Side-chain replacements in a minibinder against BH2886

A binder for this site on the BH2886 protein of Halalkalibacterium halodurans had to cover a largely helical surface where leucine, valine and aromatic side chains lay among lysines and glutamates. The chemical problem was to shield the nonpolar groups from water without stranding the charges beside them. All structures and effects on binding described here came from computational prediction, and none was measured.

Target sequence: MNKEDALRSFVKEVKKGKQQLKDKRFEEGIQTLTPYIELFRQTDVAEPQVFVSYAIAQLRTGEFEGFLRTVEDIKGMELKTEAEVKAVEKLEGFLHDVLAQLASSDKQL

Starting binder, 72 residues: MSRRRSRRRRLEGLRVTLEVVPILIEVIRNAPPEKRKKLKKILKKIARAIADPGTSDDEIAKLMREFLKAAQ

In silico complex, binder last:
């Protein structure tokens, strides 16, 4: 496979994974995007909207350790657009709700 | 039946990782240091464009051409 074909496949697969998550096919979308999340990590190509969608899908499917790692990646990102800020705010709301639930469960034990 | 379909999708994703991801990493790693930063910036722009629903296919294609030109 040459570099042009690799780049075309990258674009196609990331679009596919994004659409799967939009369709609430969370397990499929995670499997599609996982290789490219690792690519983004290894090349320091940190794109907040893709990572946020991936994190929410991990939370929805119970991939809790992966979710926390993805949140750590997002915390290190620079946000440049309003769409990026809104995506992170949505994730922060989900994280807050999860932490509140865990705190309540611990207190009632 | 559903389990076999999920396994095939998993194997296809692994094949893409084994082919696509190493090629793109190699393109960046083997680039001269001055071009390496530029290639990373263009790849980041492509990823952002894919994530942004307002980005046209023409804009993504333009960024892909910029990446390939910089990778020469």
């Amino acid at each position: 496979m040459n570099k042009e074909d690799a780049l075309r496949s990258f674009v196609k697969e990331v679009k596919k994974g994004k659409q799967q998550l939009k369709d609430k096919r969370f397990e499929e979308g995670i499997q599609t995007l996982t290789p490219y999340i690792e690519l983004f990590r290894q090349t320091d190509v940190a794109e907040p909207q893709v990572f946020v969608s991936y994190a929410i899908a991990q939370l929805r499917t119970g991939e809790f350790e992966g979710f926390l790692r993805t949140v750590e990646d997002i915390k290190g990102m620079e946000l440049k657009t309003e769409a990026e800020v809104k995506a992170v705010e949505k994730l922060e709301g989900f994280l807050h709700d999860v932490l509140a639930q865990l705190a309540s469960s611990d207190k009632q034990l | 039946m559903s389990r076999r379909r999920s396994r095939r999708r998993r194997l296809e994703g692994l094949r893409v990782t084994l082919e696509v991801v190493p090629i793109l990493i190699e393109v960046i790693r083997n680039a001269p240091p001055e071009k390496r930063k530029k290639l990373k910036k263009i790849l980041k722009k492509i990823a952002r464009a894919i994530a942004d629903p307002g980005t046209s296919d023409d804009e993504i294609a333009k960024l892909m051409r910029e990446f390939l030109k910089a990778a020469q």

Each mutant was made from the incumbent, the best design up to that point, and compared with it. All replacements were in the binder.

V27→A shortened a side chain in the first helix that rested against target K3. The calculation had no real preference, and the incumbent stayed. Alanine still reached K3, suggesting that the extra methyl groups of valine contributed little.

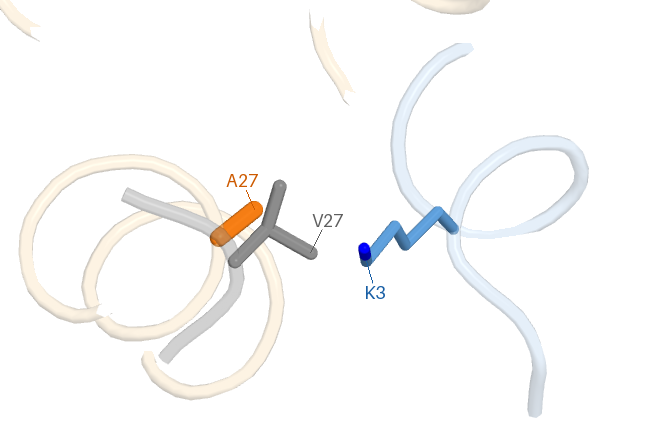
V27→A beside target K3, with the old side chain in gray, the new one in orange and target residues in blue. Only one of the repeated predictions is pictured each time, with dashes for its possible hydrogen bonds; the text counts only contacts that most of the models share.

R48→H altered a second-helix arginine that lay against target E47 and formed a salt bridge with E84. The result was essentially neutral, and arginine was retained. Histidine kept the E47 contact and hydrogen-bonded to target Q49, which may have offset the lost salt bridge.

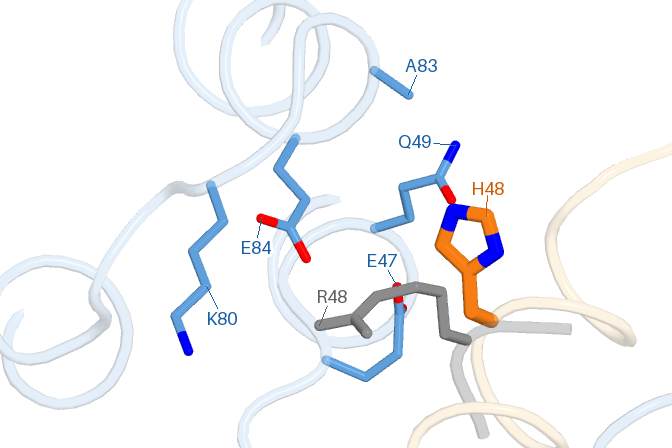
R48→H with target E47, Q49 and E84.

L43→F, R48→D and A51→D were combined in the second helix. The original residues touched target F10 and V45, E47 and E84, and Q49, respectively. The calculation disfavored this mutant. Phenylalanine additionally reached target L7, L39 and F40, and D51 paired with target K18, but D48 sat near the like charges of E47 and E84. Binder E19 and L24 also lost contact with target M1 and L7, respectively. Repulsion was a plausible cause, although no replacement was isolated.

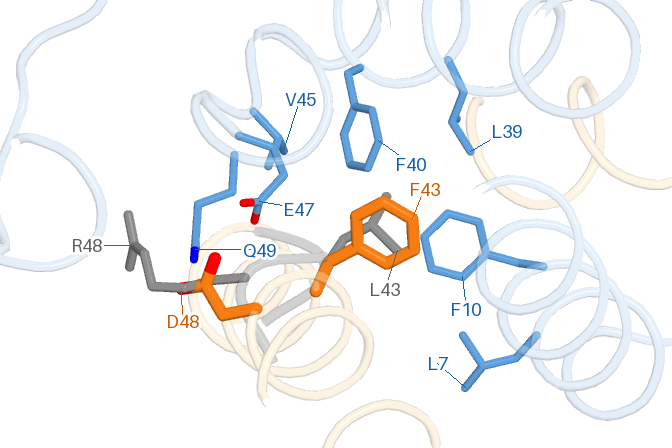
L43→F and R48→D among target L7, F10, L39, F40, V45 and E47.

E19→A removed a first-helix carboxylate from a side chain lying against target M1. It was favored by the calculation and carried forward. Alanine only grazed M1, while binder T17 gained contact with target Y36. Shedding a charge that had no salt-bridge partner on the target may have helped, as may alanine's preference for helices.

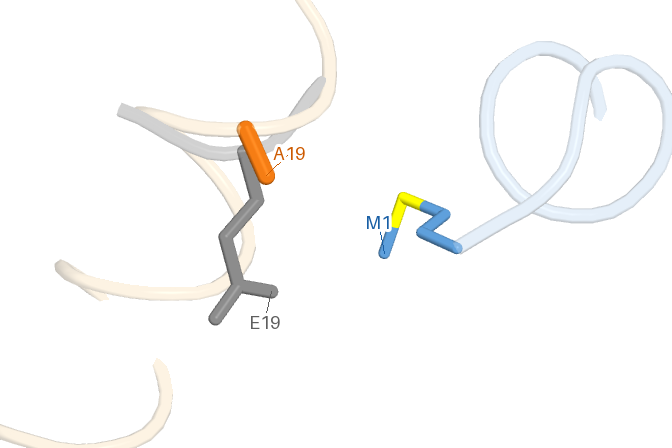
E19→A beside target M1.

R5→I and L14→R changed loop residues with no persistent target contact, and V21→S changed a first-helix valine seated against target P35, Y36 and L39. The combination was disfavored. I5 remained unengaged, R14 brushed target Q31, and S21 exchanged the valine's packing for a hydrogen bond to the P35 backbone. Binder K44 lost its contacts with target E47 and E84. Reduced nonpolar coverage could have contributed.

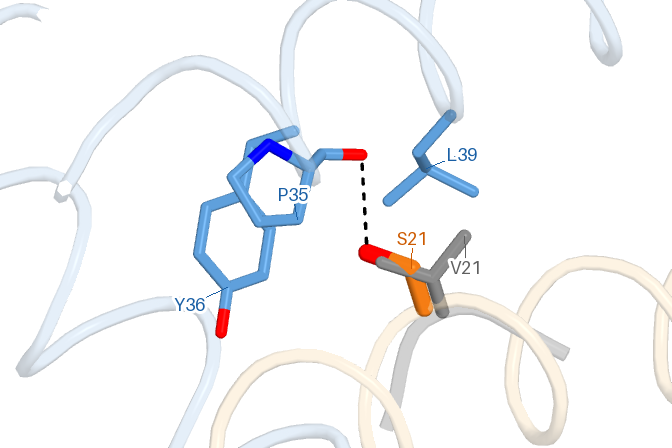
V21→S from the triple mutant, with target P35, Y36 and L39.

V21→S was then examined alone, again replacing the valine against target P35, Y36 and L39. The calculation strongly disfavored it. Serine made the same backbone hydrogen bond, and binder K44 lost contact with target E47. With the binder seated as it was in this incumbent, the hydrogen bond apparently did not repay the lost packing.

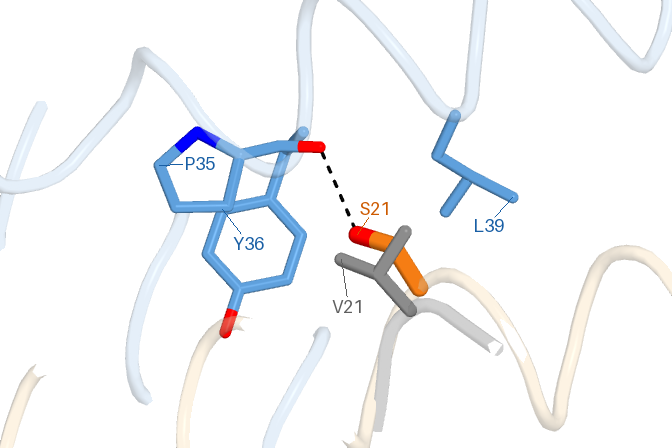
V21→S alone, with target P35, Y36 and L39.

Another mutant joined V21→S to L24→M and R29→K, all in the first helix. Besides the valine's contacts, this involved a leucine packed against target A6, L7, F10 and L39 and an arginine that skimmed Q42. It too was heavily disfavored, and no reliable binding arrangement emerged. Since the serine alone had been costly in this background, little could be concluded about the other replacements.

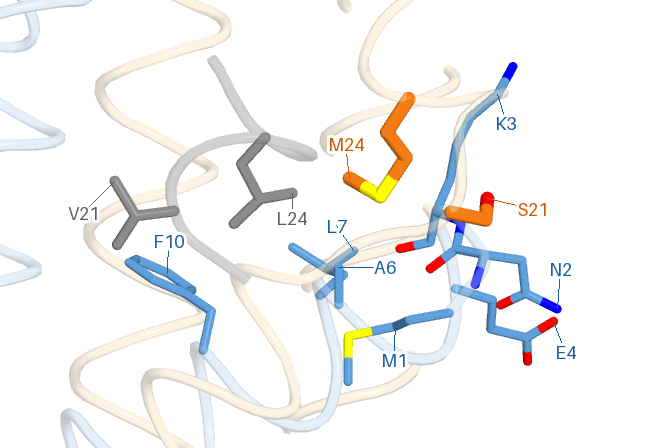
V21→S and L24→M overlaid on the earlier pose, near target A6, L7 and F10.

T17→M and I28→Q in the first helix accompanied M64→W in the third. The threonine had touched target P35 and Y36, the isoleucine T43, and the methionine L7, R8 and V11. The calculation disfavored the mutant by a wide margin and could not place it with confidence. Crowding by the larger side chains was conceivable, but there were no dependable contacts to confirm it.

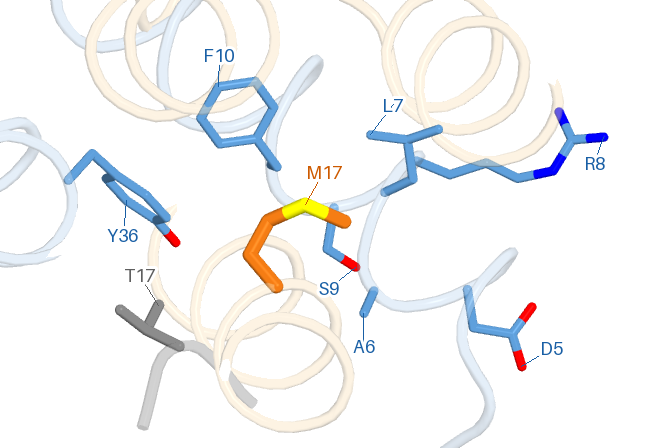
T17→M overlaid on the earlier pose, near target A6, S9, F10 and Y36.

T17→V and M64→I revisited two of those positions, together with V20→E, which replaced a first-helix valine against target M1, A6 and F10. This set was disfavored. V17 made no steady contact, whereas I64 kept the methionine's partners. E20 hydrogen-bonded to target S9 and Y36 and still touched A6, but left M1 and F10. Binder I46 gained target L7, and binder K44 lost target E47. Weaker coverage of F10 and P35 may have outweighed the new hydrogen bonds.

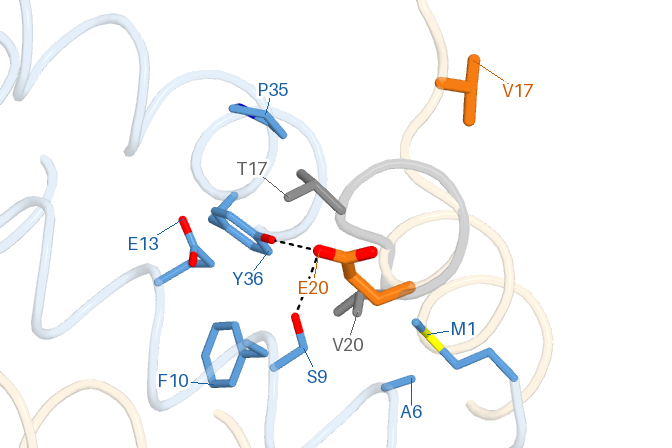
V20→E and T17→V with target M1, A6, S9, F10, P35 and Y36.

M64→D, made alone, replaced the methionine spanning target L7, R8 and V11. The calculation was strongly against it. Aspartate retained only L7 and formed no salt bridge with R8. A short, charged side chain was probably a poor cover for this largely nonpolar patch.

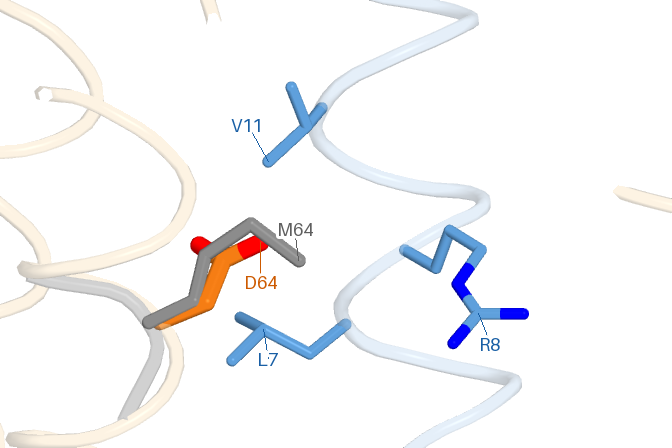
M64→D with target L7, R8 and V11.

I60→N substituted an amide for a third-helix isoleucine that packed against target V11. It was markedly disfavored, and the predicted complex became too uncertain to interpret. Asparagine lacks the β-branching and methyl groups of isoleucine, which may have mattered beside V11 or within the binder's own fold.

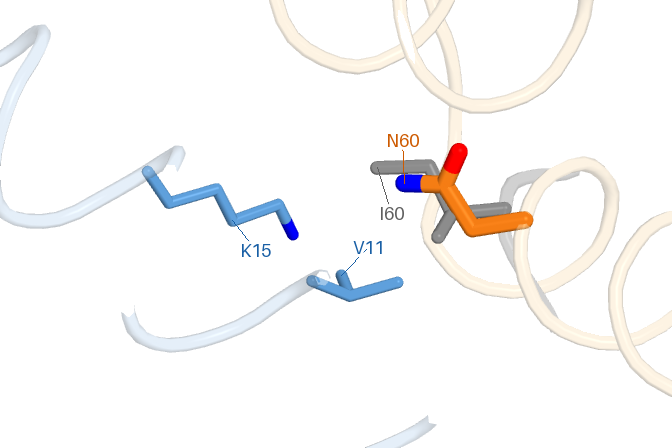
I60→N near target V11 and K15.

I23→A, K44→L and A51→D came next. I23, in the first helix, touched target M1 and A6, and A51 touched Q49. K44, in the second helix, lay along target V45, A46 and E47, hydrogen-bonded to the A46 backbone and paired with E84. The mutant was strongly disfavored and had no trustworthy placement. Leucine could not reproduce the lysine's polar bonds, but its share of the loss was unresolved.

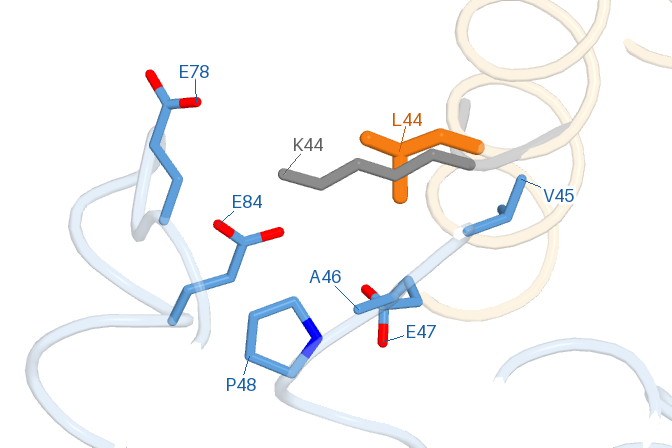
K44→L with target V45, A46, E47 and E84.

V20→K and L24→F altered neighbors that both packed against target A6 and F10, while D57→S removed a third-helix aspartate paired with target K15. The calculation again disfavored the combination sharply, leaving its position on the target uncertain. Added charge and bulk near F10, or the missing salt bridge, could each have been responsible.

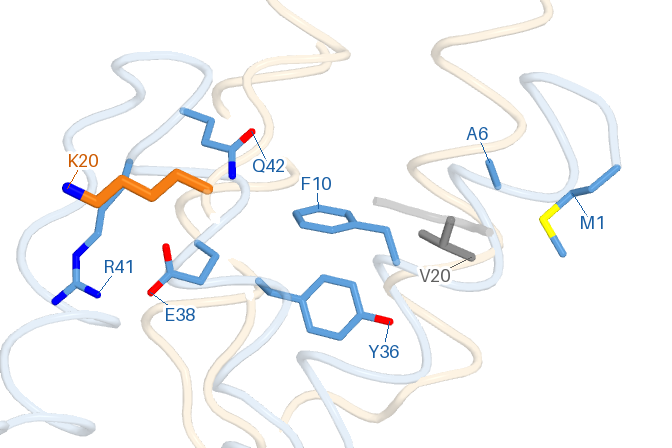
V20→K overlaid on the earlier pose, near target M1, A6, F10 and Y36.

L14→R in the loop was combined with I60→T and A61→V in the third helix. Of the old residues, only I60 had a steady partner, target V11. The calculation favored this mutant, which became the incumbent. The binder shifted on the target: T60 kept V11, V61 engaged L7 and R8, and R14 lightly touched E13 and Q31. Binder V16 gained target S9, and binder T17 gained target F10 and E13 while leaving Y36. Binder V20 left target M1 and A6. Threonine, unlike asparagine, preserved a β-branch and a methyl group, and valine added nonpolar surface, but the gain could not be assigned to any one replacement.

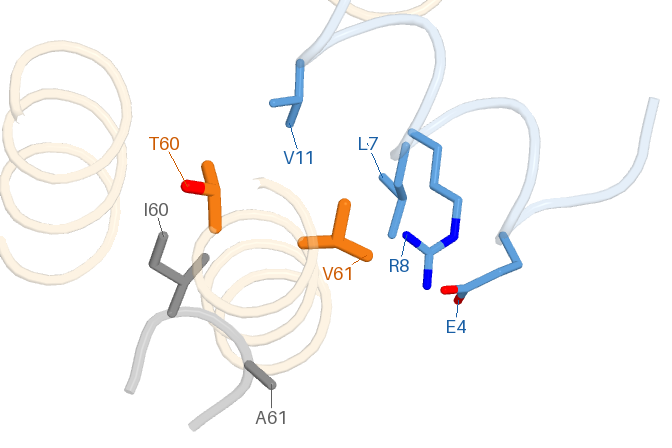
A61→V and I60→T with target E4, L7, R8 and V11, the old binder overlaid on the new pose.

L18→A and V21→S in the first helix were made with L68→F in the third. In the new incumbent, L18 touched target P35, V21 touched P35 and L39, and L68 touched K3 and L7. This mutant was strongly favored by the calculation and replaced the incumbent. A18 and S21 both contacted P35, serine also hydrogen-bonded to its backbone, and F68 merely grazed L7. Binder V16 lost target M1, while binder R15 gained contacts with target Q31 and T32, including a hydrogen bond to T32. Smaller side chains may have let the helix and its preceding loop settle against the target. A serine that had been costly earlier was thus accommodated with a shifted pose and different neighbors, although its own contribution remained unknown.

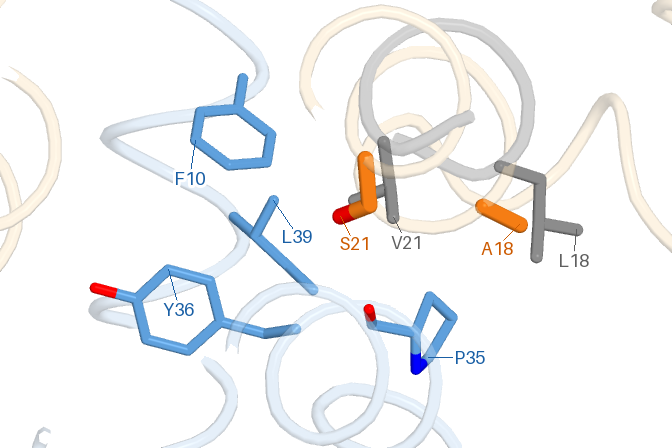
V21→S and L18→A with target F10, P35, Y36 and L39.

I50→A truncated a second-helix isoleucine packed against target V14, K15 and Y36. The calculation disfavored it by a large margin. Alanine touched only target V11 and V14, and the binder moved. Binder V20 gained target M1, A6 and Y36, but binder R15 lost its hold on target Q31 and T32. The isoleucine's bulk probably helped maintain the arrangement on which those loop contacts depended.

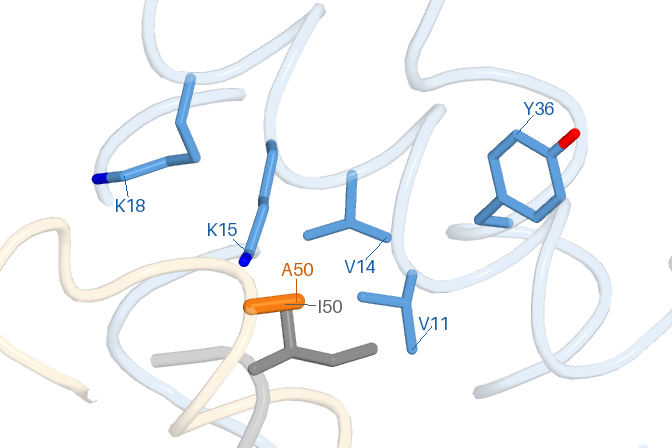
I50→A with target V11, V14, K15 and Y36.

The best design overall carried L14→R, L18→A, E19→A, V21→S, I60→T, A61→V and L68→F. It was strongly favored over the starting binder, and its interface was predicted with confidence.

Final binder: MSRRRSRRRRLEGRRVTAAVSPILIEVIRNAPPEKRKKLKKILKKIARAIADPGTSDDETVKLMREFFKAAQ

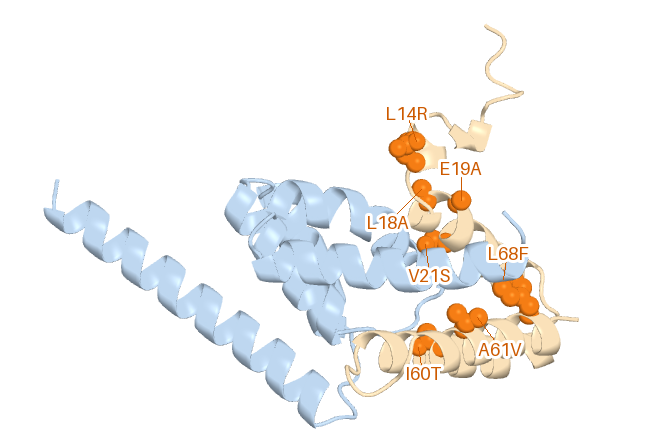
The final complex, with the target in pale blue, the binder in pale orange and side chains that differ from the start as orange spheres.

Taken together, the predictions favored nonpolar coverage of target L7, F10, V11, V14, Y36 and L39. Single replacements gave the clearest support for a bulky hydrophobe at binder position 50 and a nonpolar side chain at 64. Position 60 accepted isoleucine or, alongside V61, threonine. Binder V20, L24, I25, L43 and V61 completed the modelled packing. Alanine was preferred to glutamate at binder position 19. Near target P35, binder position 21 favored valine in the earlier pose, while serine suited the later design containing A18.

Around this core, the favored design used complementary polar groups. Binder R15 and T17 hydrogen-bonded to the target around E13, Q31 and T32, binder K44 and R48 paired with target E84, and binder D57, D58 and R65 paired with target K12 and K15, R8, and E4, respectively. Most of these bonds were not tested individually. The predictions argued against alanine at binder position 50, asparagine at 60 and aspartate at 64 and, less certainly because other replacements accompanied them, against a charge at 20 or an acid at 48 facing the target's glutamates.